The target was a transcriptional regulator of the MarR family from Spirochaetales. Its binding site was mostly helical, with leucine, methionine and phenylalanine side chains lying among charged and polar ones.

Target sequence: MGFPGEILHPGSLRSKAEGSYLVHGGPHETDFVFSLVRIVADYFLRSRGLNFPRMMILFRLAHKGQCSVSDISHHMQISAPGASQLLDKLVEVGYVSRAENNDDRRMRNIEITSKGLALVQELKKEHQQKLITLMEAVPLQEREQLRKSLETLNRILRSMQ

The starting binder had 87 residues and four helices: MKTSPKLISLAIKLFSNVVEKYEETGELKYYVIAIETAKIVAQAITGKGSYPMLEMQLQLVKSDTDNEEIKKIAEEILEELDELEKE

Predicted structure:
Amino acid sequence: MGFPGEILHPGSLRSKAEGSYLVHGGPHETDFVFSLVRIVADYFLRSRGLNFPRMMILFRLAHKGQCSVSDISHHMQISAPGASQLLDKLVEVGYVSRAENNDDRRMRNIEITSKGLALVQELKKEHQQKLITLMEAVPLQEREQLRKSLETLNRILRSMQ
Amino acid sequence: MKTSPKLISLAIKLFSNVVEKYEETGELKYYVIAIETAKIVAQAITGKGSYPMLEMQLQLVKSDTDNEEIKKIAEEILEELDELEKE
Repeated sequence: MGFPGEILHPGSLRSKAEGSYLVHGGPHETDFVFSLVRIVADYFLRSRGLNFPRMMILFRLAHKGQCSVSDISHHMQISAPGASQLLDKLVEVGYVSRAENNDDRRMRNIEITSKGLALVQELKKEHQQKLITLMEAVPLQEREQLRKSLETLNRILRSMQ
Repeated sequence: MKTSPKLISLAIKLFSNVVEKYEETGELKYYVIAIETAKIVAQAITGKGSYPMLEMQLQLVKSDTDNEEIKKIAEEILEELDELEKE
């Protein structure tokens, strides 16, 4: 029996430090871990009328080619009605389509459209450029300090192997 | 999410390769990728990531570089995530 796809933040926590995020399953703990990706994604998605879960579904379909509603529900750790609602919106705006599954007449595979693939490629380009721009705004002294910290982290991680 | 010694080892290998590429080239994009791969390492060690987020992060790493070794390691991580998710 595997874990659900969603991490249970409360109670399952190890703690390296007794950080404030230890027992929280709240959004601000998630924001700390993924803040750069979330900032870039939130900006881009708002300008296109999308949300973060729908973006993740598009990336899944771009990677897998096609998925069932059941696959999406499991992957996203949401109810089947919730997955269907997210997908219905993506179909409505033309980023995905429901293809017939000849092996299972009761279930349609979800496929990304060419419009959806183009959006994923645009998201990838916007993400890279936005992160470079954010890092360029960091003072040179602070960037150098971060560089040294990355080198130190690398040495530590290699010694653990 | 579930994690594994293999996922952790691959994540560290990815990060190390990216840091080395940054040291070789000085290109700011590898600095940015290094930060992202450090986050991937943290998620692999702690299990506090999610499969959808890590999948997306790895697709972005693959898109951000032309380096074939970095792309290959990222793909190996995606394959391991697929296996862990099925368990």

All structures were computed, and whether a replacement strengthened, weakened or preserved binding was likewise judged by computation rather than measurement. Each candidate was made from the best design so far, the incumbent, and compared with it.

The first candidate carried Asp64Thr in binder helix 3, where the aspartate lay against target Gln128 and hydrogen-bonded to it through the backbone. Its predicted affinity was about the same as the incumbent's. Threonine also touched and hydrogen-bonded to Gln128, suggesting that a small polar residue sufficed. As with every tie, the incumbent stayed.

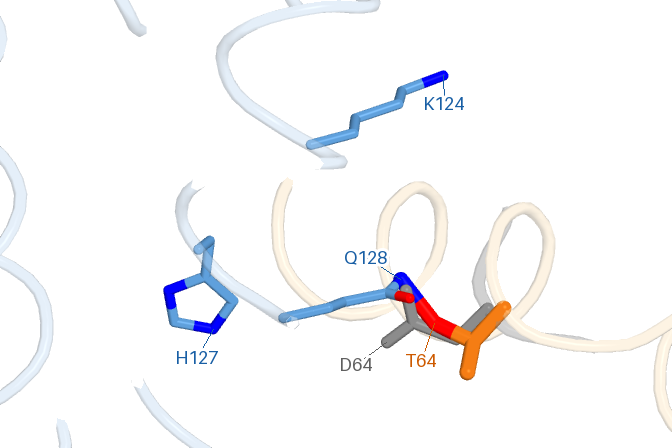
Asp64Thr near target Lys124, His127 and Gln128, with the old side chain gray, the new one orange and target residues blue. Only one of the repeated predictions is pictured each time, with dashes for its possible hydrogen bonds; some don't hold up in repeat predictions, and the text doesn't count them.

The next combined Phe15Ile and Glu55Arg. In helix 1, Phe15 packed against target Leu150, Leu153, Asn154 and Leu157; in helix 3, Glu55 formed a salt bridge with target Arg60, touched His63 and hydrogen-bonded to His75. The computed affinity trailed the incumbent's by far, and no reliable pose emerged. Either the lost aromatic surface or the reversed charge could have been responsible. Both were discarded.

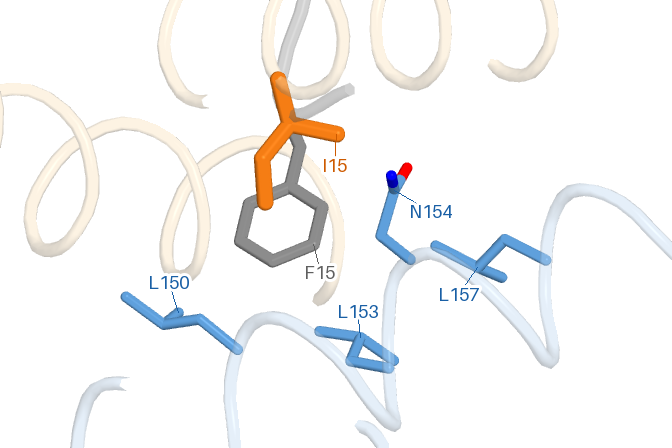
Phe15Ile beside target Leu150, Leu153, Asn154 and Leu157.

Val32Met was then paired with Met53Val. Val32, in helix 2, rested on target Leu131, Ile132 and Met135, while Met53, in helix 3, only grazed target Met56. The variant was expected to bind on par with the incumbent. Met32 exchanged Ile132 for Leu134 and Val53 remained peripheral, so one hydrophobic arrangement apparently substituted for another.

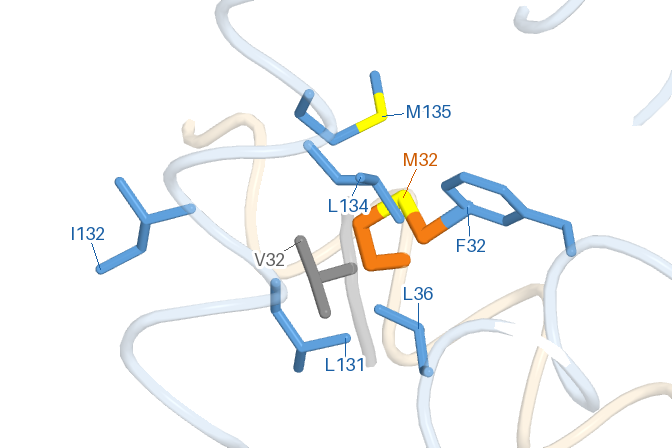
Val32Met among target Phe32, Leu36, Leu131, Ile132, Leu134 and Met135.

Tyr31Leu altered a helix 2 residue that contacted target Met135, Arg143, Leu146 and Leu150 and hydrogen-bonded to the Arg143 backbone. With it, the binder ranked above the incumbent in predicted binding. Leucine gave up the hydrogen bond and Leu150 but kept the other partners, and binder Glu23 gained a salt bridge with target Arg147. The smaller side chain may have let the neighboring helices settle more favorably. This candidate became the incumbent.

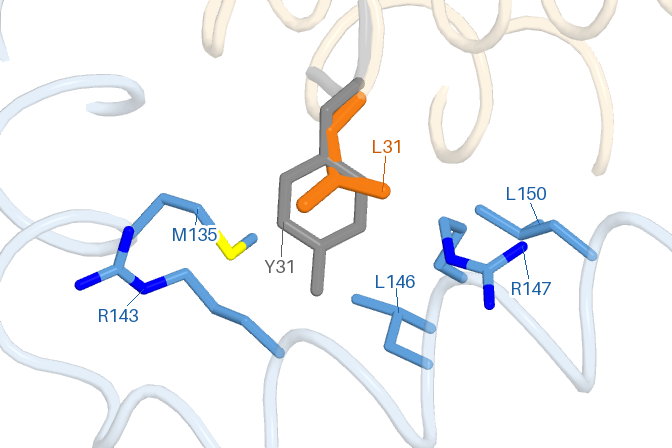
Tyr31Leu near target Met135, Arg143, Leu146, Arg147 and Leu150.

Leu28Tyr and Pro52Tyr came together. Leu28, in helix 2, lay on target Met135 and Glu136, and Pro52, in helix 3, on target Met56, His75 and Met76. In the model, this binder held the target less well than the incumbent. Tyr28 added a hydrogen bond to target Arg143 and Tyr52 reached Ile57, Arg60 and Ile72, but the bridge from binder Glu23 to Arg147 disappeared. Either ring might have displaced the binder, and neither was kept.

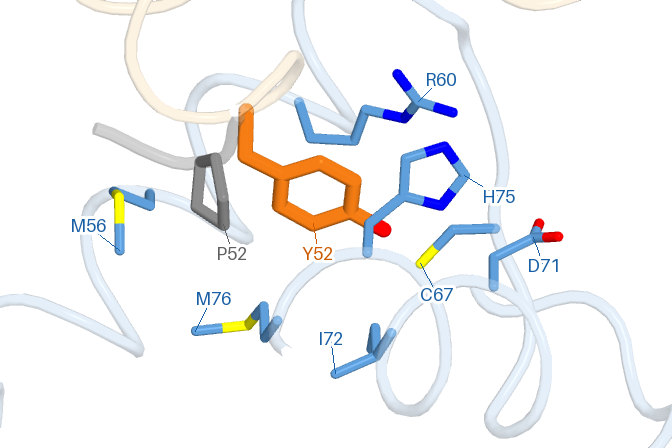
Pro52Tyr among target Met56, Arg60, Cys67, Asp71, Ile72, His75 and Met76.

Ile12Leu changed the branching of a helix 1 side chain that touched target Leu157 and Gln161. The modelled affinity was lower than the incumbent's. Leucine retained both partners, but binder Ser9 lost its hydrogen bond to Gln161 and binder Val41 lost contact with Leu157. Isoleucine's shape probably supported the surrounding fit, and it was retained.

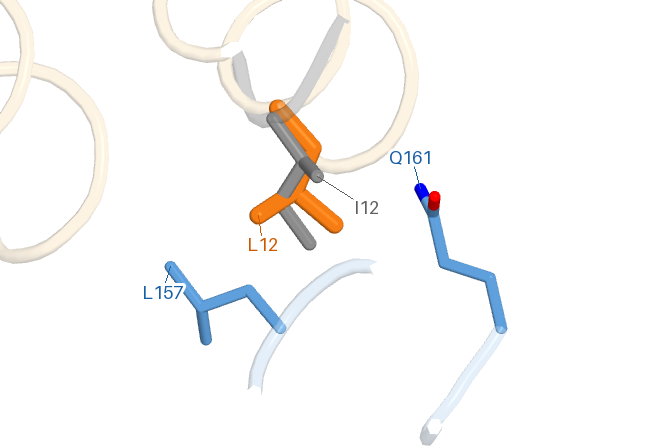
Ile12Leu beside target Leu157 and Gln161.

Glu85Gln neutralized a helix 4 residue that formed a salt bridge with target Arg60 and lay hydrogen-bonded against His75. The predicted affinity roughly equaled the incumbent's. Glutamine lost the bridge but hydrogen-bonded to target His75 and, through the backbone, His74. The charge at this position therefore seemed dispensable.

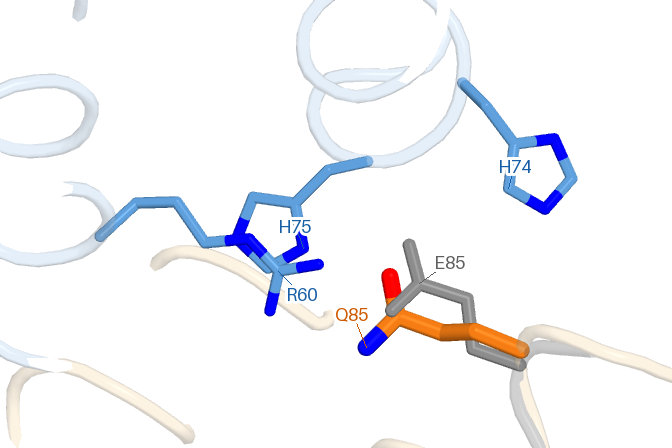
Glu85Gln near target Arg60, His74 and His75.

Glu75Lys reversed a charge in binder helix 4 that had no persistent partner on the target. Binding was expected to be on par with the incumbent's. Lysine found no partner either, which probably explained the indifference.

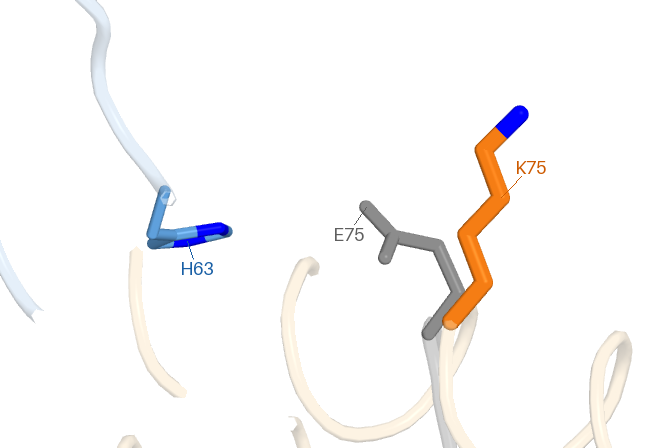
Glu75Lys, shown with target His63.

Ala34Met enlarged a helix 2 residue that scarcely reached target Leu150. The computation ranked this binder alongside the incumbent. Methionine packed against Leu150 and binder Leu31 reached target Arg147, but binder Glu23 lost its bridge to that arginine. Gains and losses may have canceled.

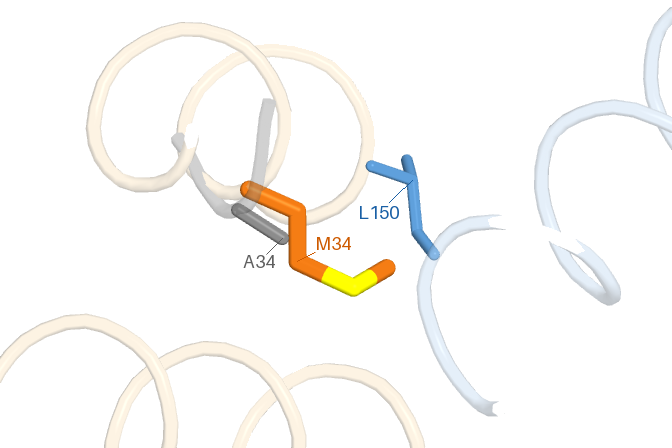
Ala34Met beside target Leu150.

Tyr51Thr removed a helix 3 ring that only brushed target His75. The resulting binder was predicted to adhere about as well as the incumbent. Threonine was equally marginal, suggesting that the ring had contributed little.

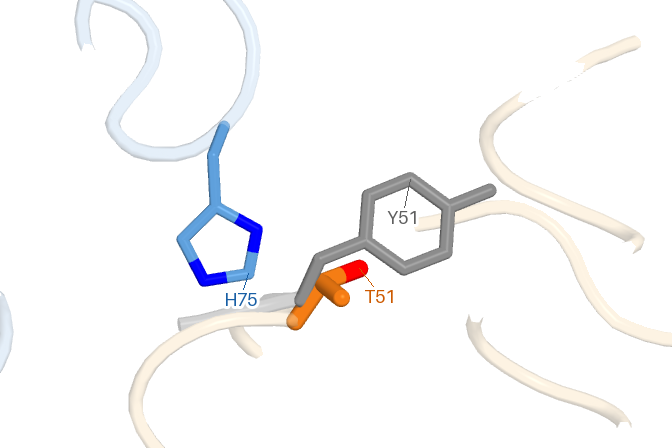
Tyr51Thr near target His75.

Ala34Val returned to the alanine at the edge of target Leu150. The computed affinity was essentially that of the incumbent. Valine packed on Leu150 with no other contacts changing, so closing this gap apparently offered little in itself.

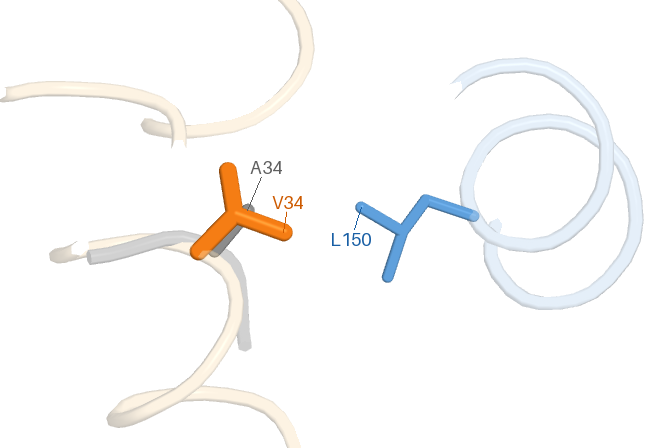
Ala34Val beside target Leu150.

Glu55Arg and Glu85Gln were next combined, removing both glutamates that paired with target Arg60. The predicted affinity fell far below the incumbent's, and the pose could not be placed with confidence. Because Glu85Gln alone had been tolerated, suspicion fell on binder Arg55, although the joint loss of both acids might also have mattered. The pair was rejected.

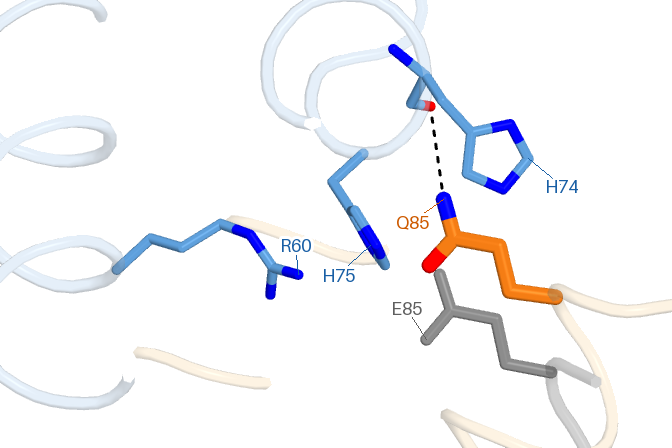
Glu85Gln, shown with target Arg60, His74 and His75.

Another candidate joined Lys39Ala with Asp82Glu. Lys39, in helix 2, had no lasting target contact, whereas Asp82, in helix 4, formed a salt bridge with target Lys64. This variant was expected to bind more strongly than the incumbent. Ala39 grazed target Phe34 and Glu82 preserved the bridge, while binder Leu78 left target His63 and binder Glu85 lost its bridge to Arg60. These contacts did not explain the gain, and neither replacement could be credited alone. Both passed into the new incumbent.

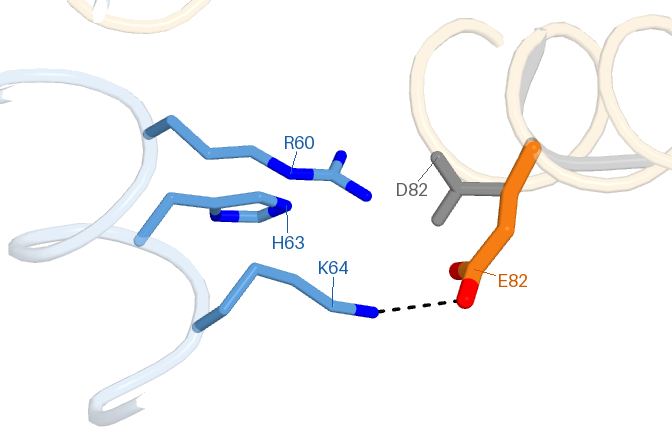
Asp82Glu near target Arg60, His63 and Lys64.

Pro52Ala trimmed the residue seated against target Met56, His75 and Met76. With it, the binder ranked level with the incumbent in modelled binding. Alanine kept those partners and added a hydrogen bond between its backbone and that of His75. A compact side chain, with or without proline's ring, seemed adequate.

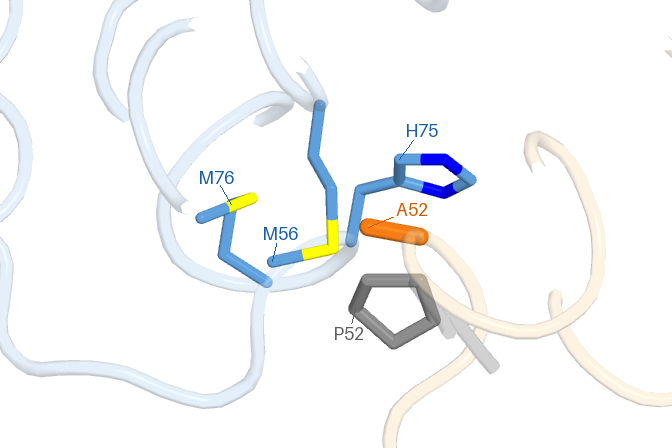
Pro52Ala beside target Met56, His75 and Met76.

Glu20Arg reversed a helix 1 charge paired with target Arg158. This binder was computed to hold the target about as well as the incumbent. The new arginine made no stable contact. The original bridge was perhaps exposed enough to be worth little, with room for the arginine to turn away.

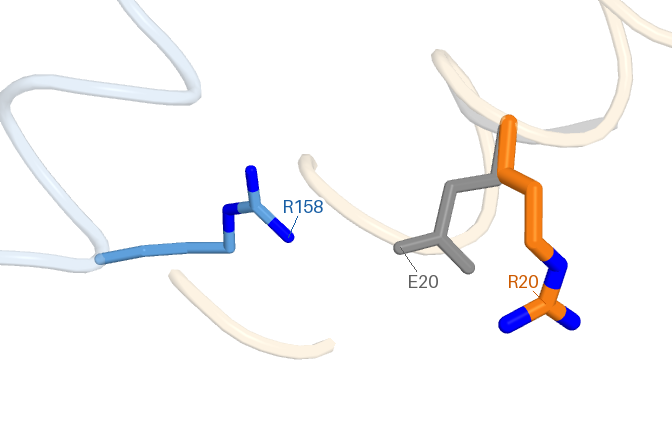
Glu20Arg near target Arg158.

Ala38Ile accompanied Pro52Phe. Ala38, in helix 2, just reached target Leu153, and Pro52 again lay against target Met56, His75 and Met76. The predicted affinity was lower than the incumbent's. Ile38 packed on target Leu150 and Leu153, and Phe52 extended to Arg60 and Ile72, but binder Glu55 lost its hydrogen bond to His75 and binder Leu31 left Leu146. As with Pro52Tyr, crowding at position 52 was plausible, though neither aromatic replacement was tested alone. The incumbent stood.

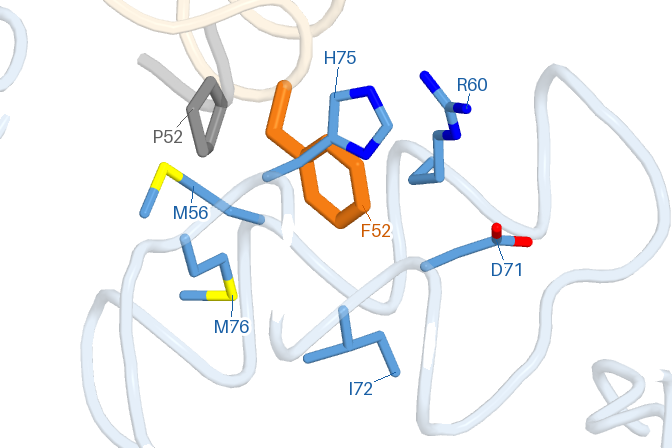
Pro52Phe among target Met56, Arg60, Asp71, Ile72, His75 and Met76.

Glu55Arg was also tried by itself, replacing the glutamate that engaged target Arg60, His63 and His75. Its computed affinity trailed the incumbent's by a wide margin. The arginine still touched His75, but it placed a positive charge close to Arg60 where a salt bridge had been. Exchanging attraction for repulsion probably caused the loss, and could account for both earlier candidates containing this replacement.

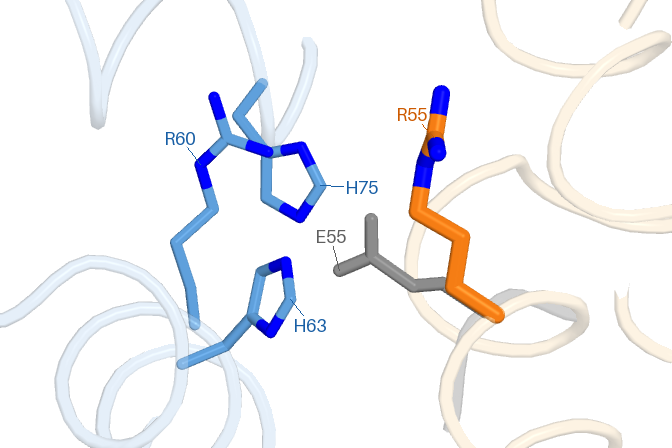
Glu55Arg beside target Arg60, His63 and His75.

The best design thus carried Tyr31Leu, Lys39Ala and Asp82Glu. It ranked far above the starting binder in predicted binding, and its interface was modelled with confidence.

Final sequence: MKTSPKLISLAIKLFSNVVEKYEETGELKYLVIAIETAAIVAQAITGKGSYPMLEMQLQLVKSDTDNEEIKKIAEEILEELEELEKE

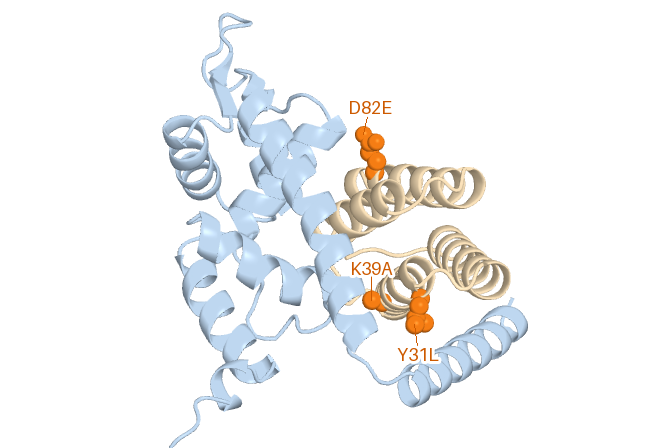
The final complex, with the target pale blue, the binder pale orange and side chains differing from the start shown as orange spheres.

Against this target, the predictions favored well-fitted hydrophobic side chains. Binder Ile12 and Phe15 covered the helix bearing target Leu157, with isoleucine preferred to leucine at position 12. Leucine was preferred to tyrosine at binder position 31, against target Met135 and Leu146, and was flanked by Leu28 and Val32. Binder Met56 and Leu60, never varied, packed around target Val37 and Phe59.

Among charged positions, the predictions most clearly favored keeping binder Glu55 opposite target Arg60. They also favored Glu82, facing target Lys64, together with Ala39, whereas the charges at binder positions 20, 75 and 85 were negotiable. They argued against arginine at binder position 55 and, more tentatively, against aromatic bulk at 52, where proline or alanine served. Additional contacts alone did not bring stronger predicted binding.